# Mutating a minibinder against ribosomal protein uL18

## The starting design and how it sits

The starting design is a helical minibinder of 73 residues: MSEKEILEYLEEDLELYREVGGEMSLEDFLELDLDGQFHMLEVITSIAIRQGYSEEEALEAKKAQKKWLKENQ

Its target is large ribosomal subunit protein uL18 from Polynucleobacter asymbioticus: MNKDESRQRRARQTRIRIAEAQANRLTVIRSNTHISAQVYSPCGTKVVAAASTMEKDLRQAIKNGGNAQAAAQIGKLVAERAVKAGVVDVAFDRSGHRYHGRIKALAEAAREAGLKF

All structures and binding outcomes here come from computation, not from measurement.

Binder helix 3 lies across the target's strands, running from Asp35, beside target Thr33 and His34, to Gln51, beside target Lys46 and Val47. Helix 1 sets binder Tyr17 and Val20 against the target stretch from Val47 to Glu55. Between these helices, binder Met24 and Leu32 rest on target Met54.

Each trial mutates the best design so far, called the incumbent, and is compared with it.

## Helix 3 and the surrounding surface

Trial 1. If I47T is made, binding is likely to be far poorer. Binder Ile47, in helix 3, rests against target Gln38 and Val47, whereas the threonine variant cannot be placed reliably on the target. A smaller, more polar side chain probably covers this patch less well.

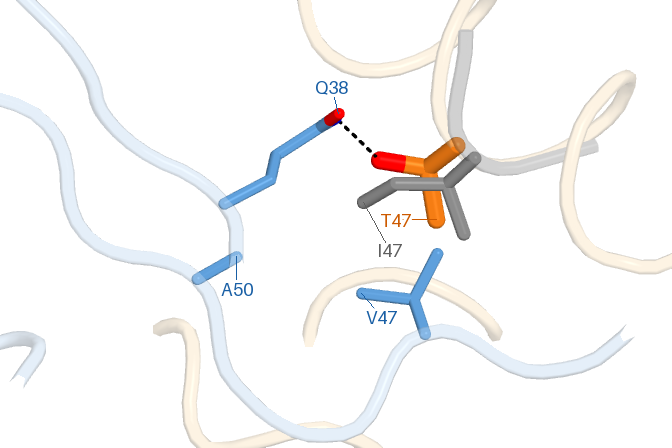
I47T beside target Gln38, Val47 and Ala50, with the old side chain gray, the new one orange and target residues blue. The close-ups each come from a single predicted structure, whose polar contacts are dashed; a bond that most other predictions lack is treated as absent in the text.

Trial 2. Once Y9Q/E42A is made, the predicted interaction stays about level with the incumbent's. Binder position 9, in helix 1, has no lasting target contact with either side chain, and position 42 only grazes target Ile29 before and after. Some packing by binder Val20 and Gln51 disappears, while binder Met40 reaches target Ser52. Neither mutation is kept.

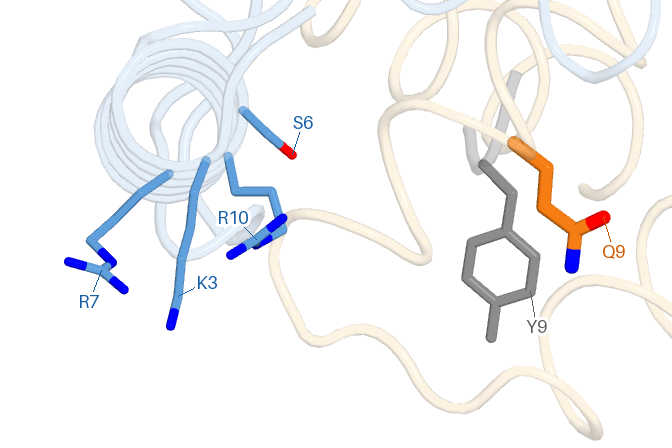
Y9Q with target Lys3, Ser6, Arg7 and Arg10.

Trial 3. Calculations indicate that E5I is roughly neutral toward complex formation. Neither glutamate nor isoleucine at this helix 1 position holds a contact with the target, which may be why removing the charge matters so little. The incumbent stays.

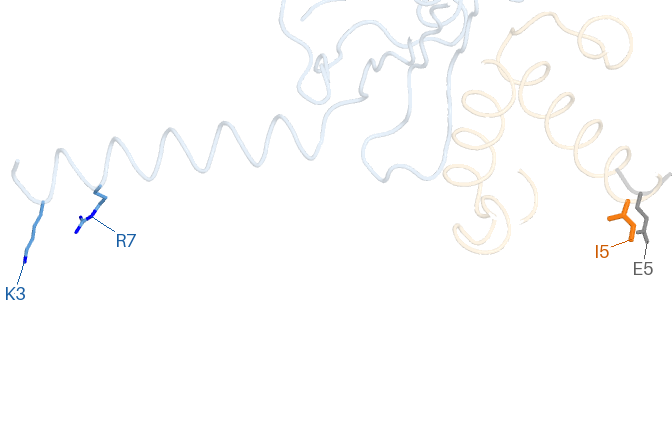
E5I with target Lys3 and Arg7.

Trial 4. Checked in silico, I49L looks like a wash. Binder position 49 belongs to helix 3, but neither isomer engages the target consistently. Small packing changes around binder Val20, Met40 and Gln51 bring no net benefit, and the starting design remains the incumbent.

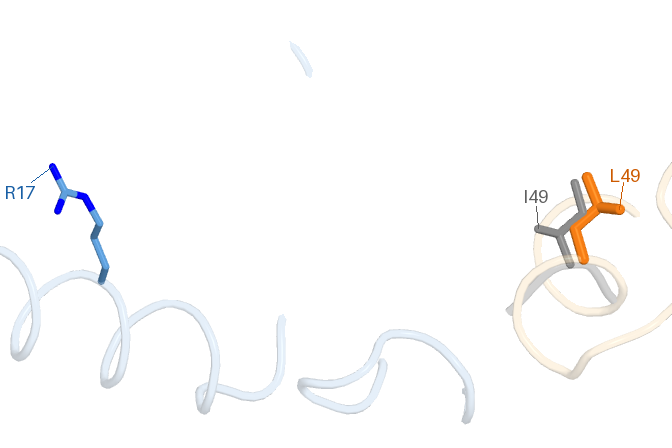
I49L with target Arg17.

## The strand face and its flanking loops

Trial 5. The computed verdict on H39F/V43N is beneficial. Binder His39 lies against target Ile29, His34 and Ile35 and hydrogen-bonds to Ser36. Phe39 gives up that bond but extends the packing to target Arg30 and Ser36. One helical turn along, binder Asn43 trades valine's contact with target Ile29 for a hydrogen bond to Ser36, retaining the backbone bond to target Gln38.

The pair may divide the work, with a nonpolar ring covering the surface and an amide satisfying the serine hydroxyl, though their separate contributions are unknown. Both mutations are carried forward.

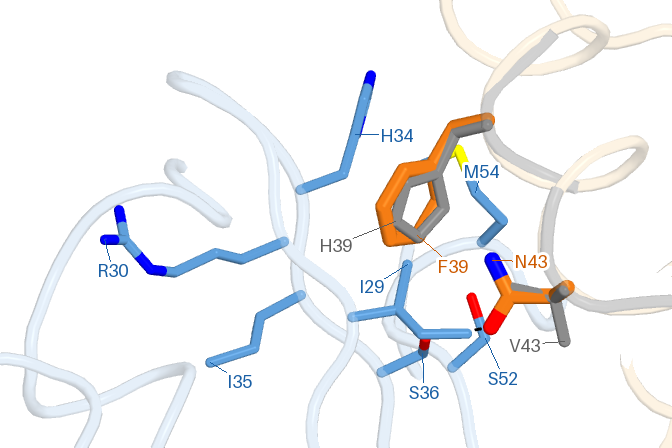
H39F/V43N among target residues including Ile29, Arg30, His34, Ile35 and Ser36.

Trial 6. If E23L/Q51Y is made, binding is likely to be poorer. Binder Glu23, in the loop after helix 1, forms a salt bridge with target Arg81 but sits near the like charges of target Glu55 and Asp57. Leu23 loses both attraction and repulsion, and its backbone bonds to Glu55. Binder Tyr51 still touches target Val47, but lacks glutamine's hydrogen bond to that residue's backbone and its contact with target Lys46. The lost bond is a plausible cost, although either mutation could be responsible. Both are dropped.

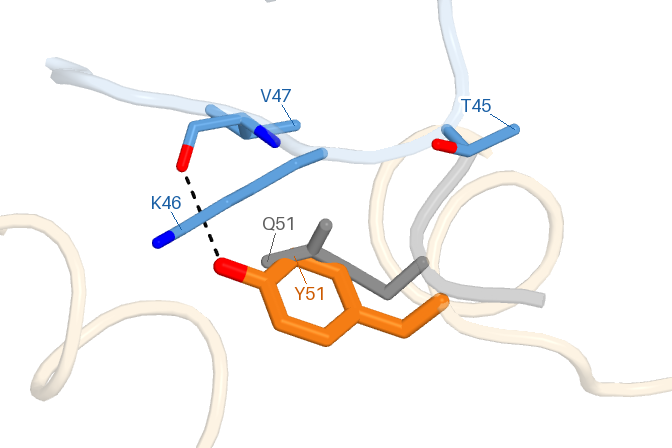
Q51Y beside target Thr45, Lys46 and Val47.

Trial 7. Once D35T is made, the modelled interaction is severely undermined. Binder Asp35 hydrogen-bonds to target loop residues Thr33 and His34, and with threonine no dependable bound arrangement emerges. A single hydroxyl on a branched side chain apparently cannot stand in for the carboxylate.

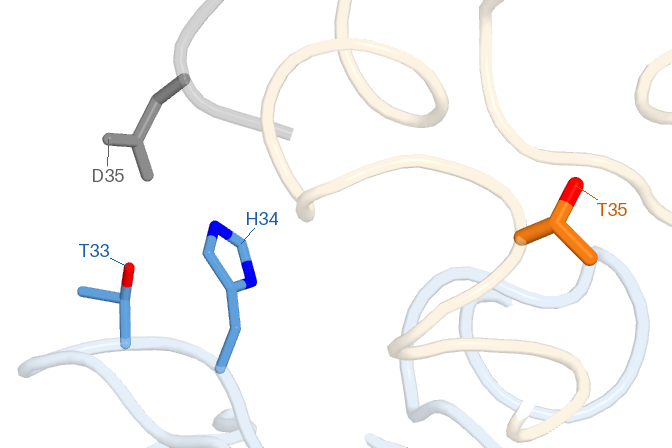
D35T laid onto the incumbent's pose, beside target Thr33 and His34.

Trial 8. Calculations indicate that F39N/M40F strongly disfavors complex formation. In the incumbent, Phe39 covers the patch around target Ile29 and His34, while binder Met40 leans on target Met54. The variant's placement is too uncertain to read contacts from. Losing the ring at 39, forcing a rigid ring into position 40, or both could explain the result.

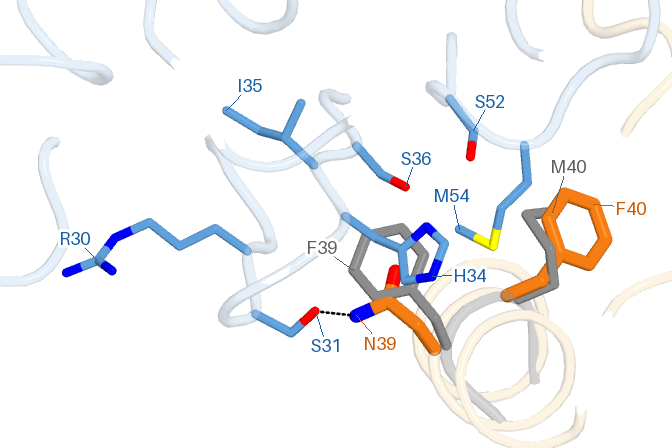
F39N/M40F with target residues including Arg30, His34, Ser36 and Met54.

Trial 9. Checked in silico, E23S/S46N looks like an upgrade. Binder Ser23 only brushes target Glu55, Lys56 and Arg81, giving up the salt bridge but also removing a negative charge from an acidic neighborhood. In helix 3, Ser46 hydrogen-bonds to target Gln38 alone, whereas the longer Asn46 also reaches target Tyr40. Charge relief and the added bond may each help. The double mutant becomes the incumbent.

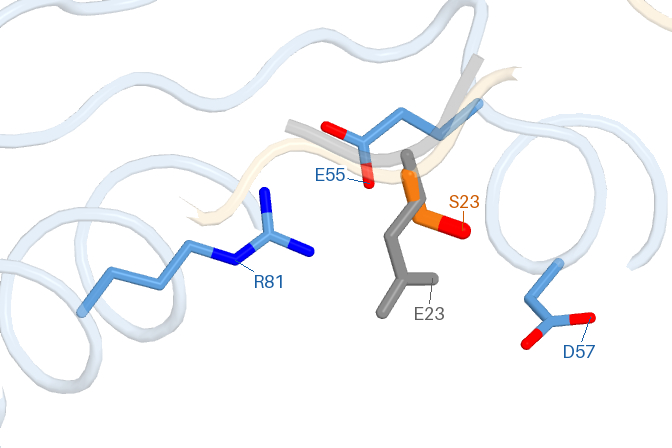
E23S with target Glu55, Asp57 and Arg81.

Trial 10. The computed verdict on F39A/R50E is highly detrimental. Alanine strips away the broadly packed ring of binder Phe39. Glutamate reverses the charge of binder Arg50, which lies along target Tyr40 and Val47 and hydrogen-bonds to the backbone of target Gly44. No trustworthy complex results, and the damage cannot be apportioned between the two sites.

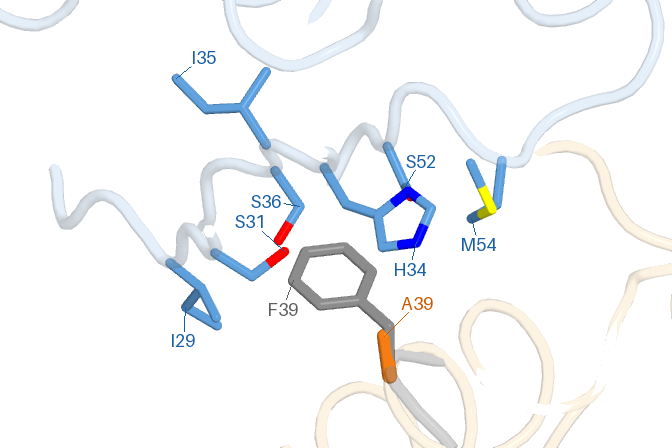
F39A laid onto the incumbent's pose, with target residues including Ile29, His34, Ile35 and Ser36.

Trial 11. If S23E/N43M is made, binding is expected to be poorer. Binder Glu23 regains its salt bridge to target Arg81 along with its acidic neighbors. Binder Met43 presses against target Ser36, Gln38 and Ser52, but the hydrogen bonds seen with Asn43 are gone. Binder Asp28 also loses a salt bridge to target Lys56, and binder Asn46 its bond to target Tyr40. This polar patch may prefer an amide, though the restored charge confounds that reading.

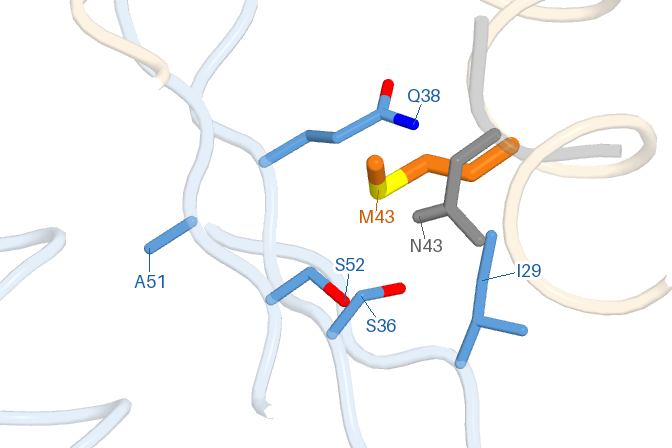
N43M with target residues including Ser36, Gln38 and Ser52.

## The target stretch from Thr45 to Glu55 and its surroundings

Trial 12. Once Q51W is made, the predicted interaction is greatly weakened. Binder Gln51 fits against target Lys46 and Val47 and bonds to the Val47 backbone. Trp51 does none of this and merely skims target Thr45. The indole is probably too bulky to sit where the amide does.

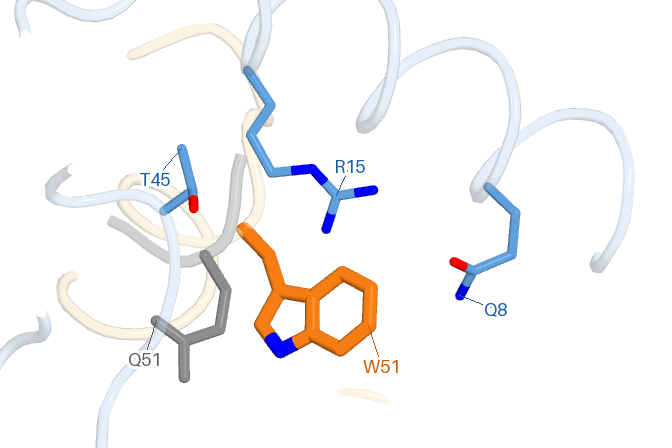
Q51W with target Gln8, Arg15 and Thr45, the old binder laid onto the new pose.

Trial 13. Calculations indicate that Y17L heavily disfavors complex formation. Binder Tyr17 packs against target Ala50 and Glu55 and hydrogen-bonds to both Glu55 and the Ser52 backbone. Leu17 holds no steady contact, and the binder shifts. Despite some new contacts elsewhere, binder Val20 loses its backbone pairing with target Ala50 and its hold on target Val48 and Ala49. Tyrosine's reach and hydroxyl seem to keep helix 1 in register.

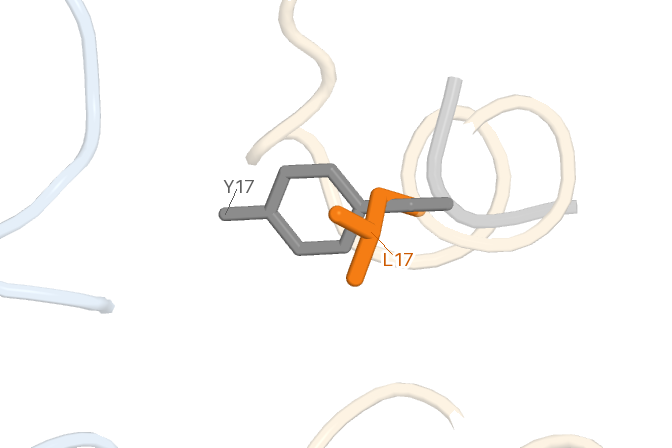
Y17L, the old binder laid onto the new pose, with no target residue near enough to draw.

Trial 14. Checked in silico, Y17R/N43Q looks like a major downgrade. Binder Arg17 replaces tyrosine's packing and hydrogen bonds with a salt bridge to target Glu55, but also approaches the positive target Arg81. Binder Gln43 bonds to target Gln38 and the Ala37 backbone, leaving Ser36, while binder Asn46 and Ile47 lose touch with Gln38. A salt bridge may be a poor substitute for tyrosine, although the longer amide could share the blame.

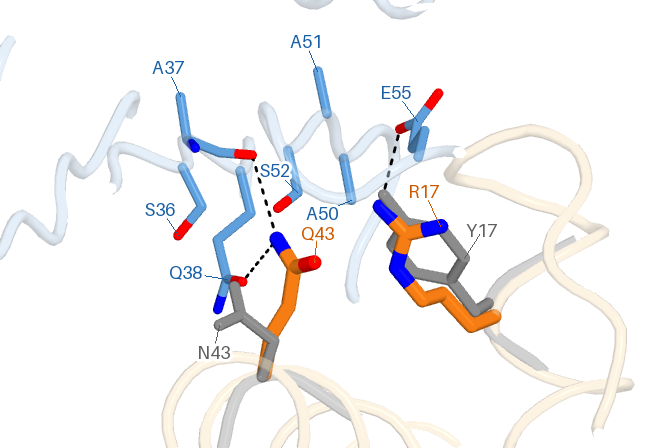
Y17R/N43Q with target residues including Ser36, Ala37, Gln38, Ser52 and Glu55.

Trial 15. The computed verdict on G21E/D35T is severely detrimental. Binder Gly21, just past helix 1, bonds through its backbone to target Arg81, and binder Asp35 holds target Thr33 and His34. The variant finds no convincing position on the target. Since D35T alone was already very damaging in an earlier incumbent, this says little about glutamate at 21.

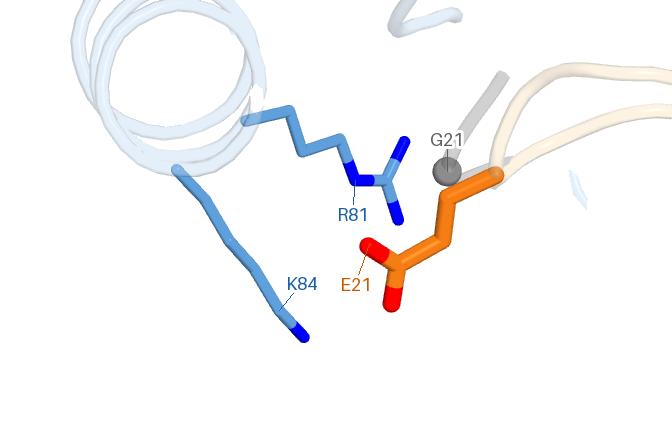
G21E with target Arg81 and Lys84.

Trial 16. If V20N is made, binding is likely to be much poorer. Binder Val20 nestles against target Val47, Val48 and Ala49 and pairs backbone to backbone with Ala50. With asparagine, the binder's placement becomes unreliable. A polar amide presumably pays to shed water on this nonpolar patch and gets little in return.

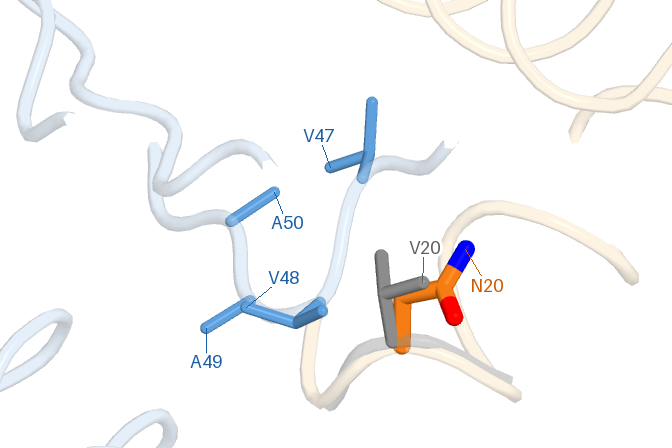
V20N laid onto the incumbent's pose, beside target Val47, Val48, Ala49 and Ala50.

Trial 17. Once Q51N is made, the modelled interaction is strengthened. Binder Asn51 keeps glutamine's packing on target Lys46 and Val47 and its bond to the Val47 backbone, using a side chain one methylene shorter. Binder Arg50 gains contact with target Thr45 and Lys46, while binder Asn46 loses its hydrogen bonds and binder Ile47 leaves target Gln38. The shorter amide may seat this end of the helix more snugly, but the mixed contact changes do not settle the cause. Q51N is carried forward.

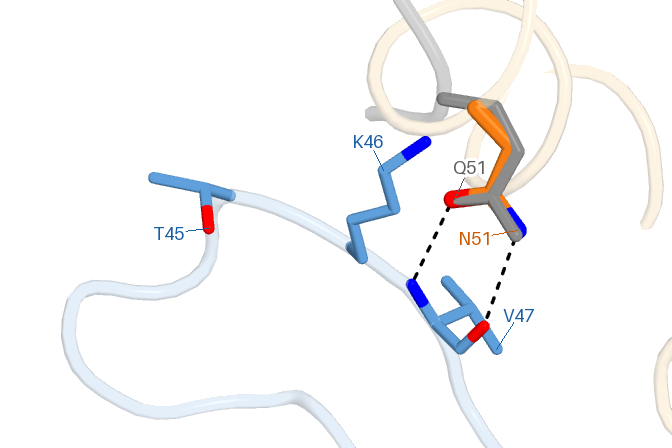
Q51N beside target Thr45, Lys46 and Val47.

## The patch at target Ile29, and binder helix 1

Trial 18. Calculations indicate that F39V sharply disfavors complex formation. Binder Val39 touches target His34 and Met54 but abandons the ring's contacts with target Ile29, Arg30, Ile35 and Ser36. New contacts from binder Asp35 and Asn43 do not compensate. Here position 39 changes alone, and the result suggests that it needs a large, flat side chain, with hydrophobicity by itself falling short.

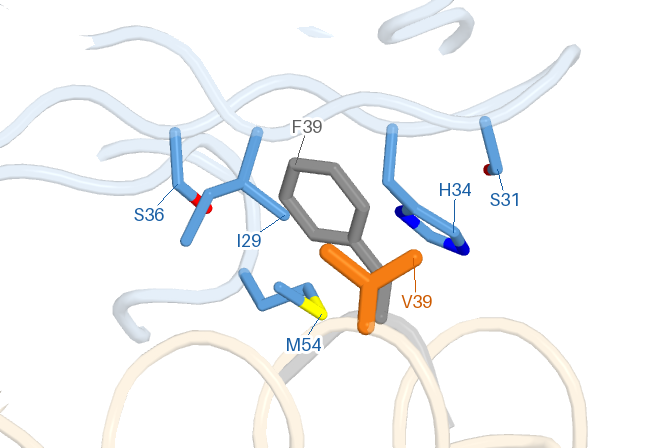
F39V with target residues including Ile29, His34 and Met54, the old binder laid onto the new pose.

Trial 19. Checked in silico, D13F looks like an upgrade. Neither aspartate nor phenylalanine at this helix 1 position makes a persistent target contact. Elsewhere, binder Asn46 recovers its bonds to target Gln38 and Tyr40, binder Ile47 returns to Gln38, and binder Arg50 lets go of target Thr45. Direct contacts do not explain the gain; an effect on the binder's own helix stability or packing is possible. D13F is kept.

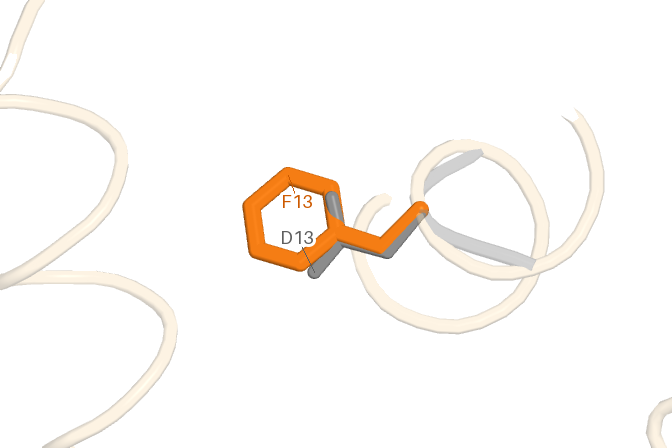
D13F, with no target residue close enough to be drawn.

## The whole interface

The best design overall carries D13F/E23S/H39F/V43N/S46N/Q51N. It is predicted to bind far better than the starting design, and its interface is modelled with confidence.

Its sequence is: MSEKEILEYLEEFLELYREVGGSMSLEDFLELDLDGQFFMLENITNIAIRNGYSEEEALEAKKAQKKWLKENQ

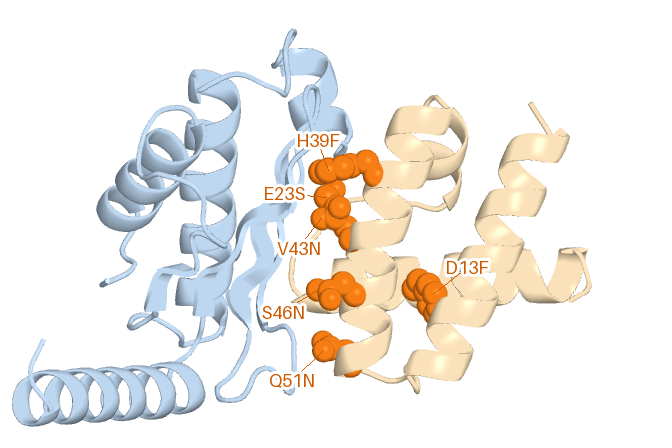
The final complex, with the target pale blue, the binder pale orange and side chains that differ from the start as orange spheres.

Against this target, the predictions favor a binder anchored by both helix 1 and helix 3. On helix 1 they favor Tyr17, whose ring and hydroxyl engage target Ala50, Ser52 and Glu55, and nonpolar Val20 against target Val47 to Ala49. On helix 3 they favor the Asp35 carboxylate near target His34, the broad Phe39 ring over target Ile29 and its neighbors, and hydrophobic Ile47 on target Val47. A single mutation at each of these positions carries a large predicted cost.

Short amides suit the remaining hydrogen-bonding sites: binder Asn43 for target Ser36, binder Asn46 for target Gln38 and Tyr40, and binder Asn51 for the target Val47 backbone. The favored design also has uncharged Ser23 near the target's acidic residues, and Phe13, which seems to act indirectly. Support for Ser23, Asn43 and Asn46 comes only from paired mutations.

The predictions argue against shrinking the binder's aromatic anchors, making positions 20 or 47 polar, exchanging Asp35 for threonine, or placing a bulky ring at position 51.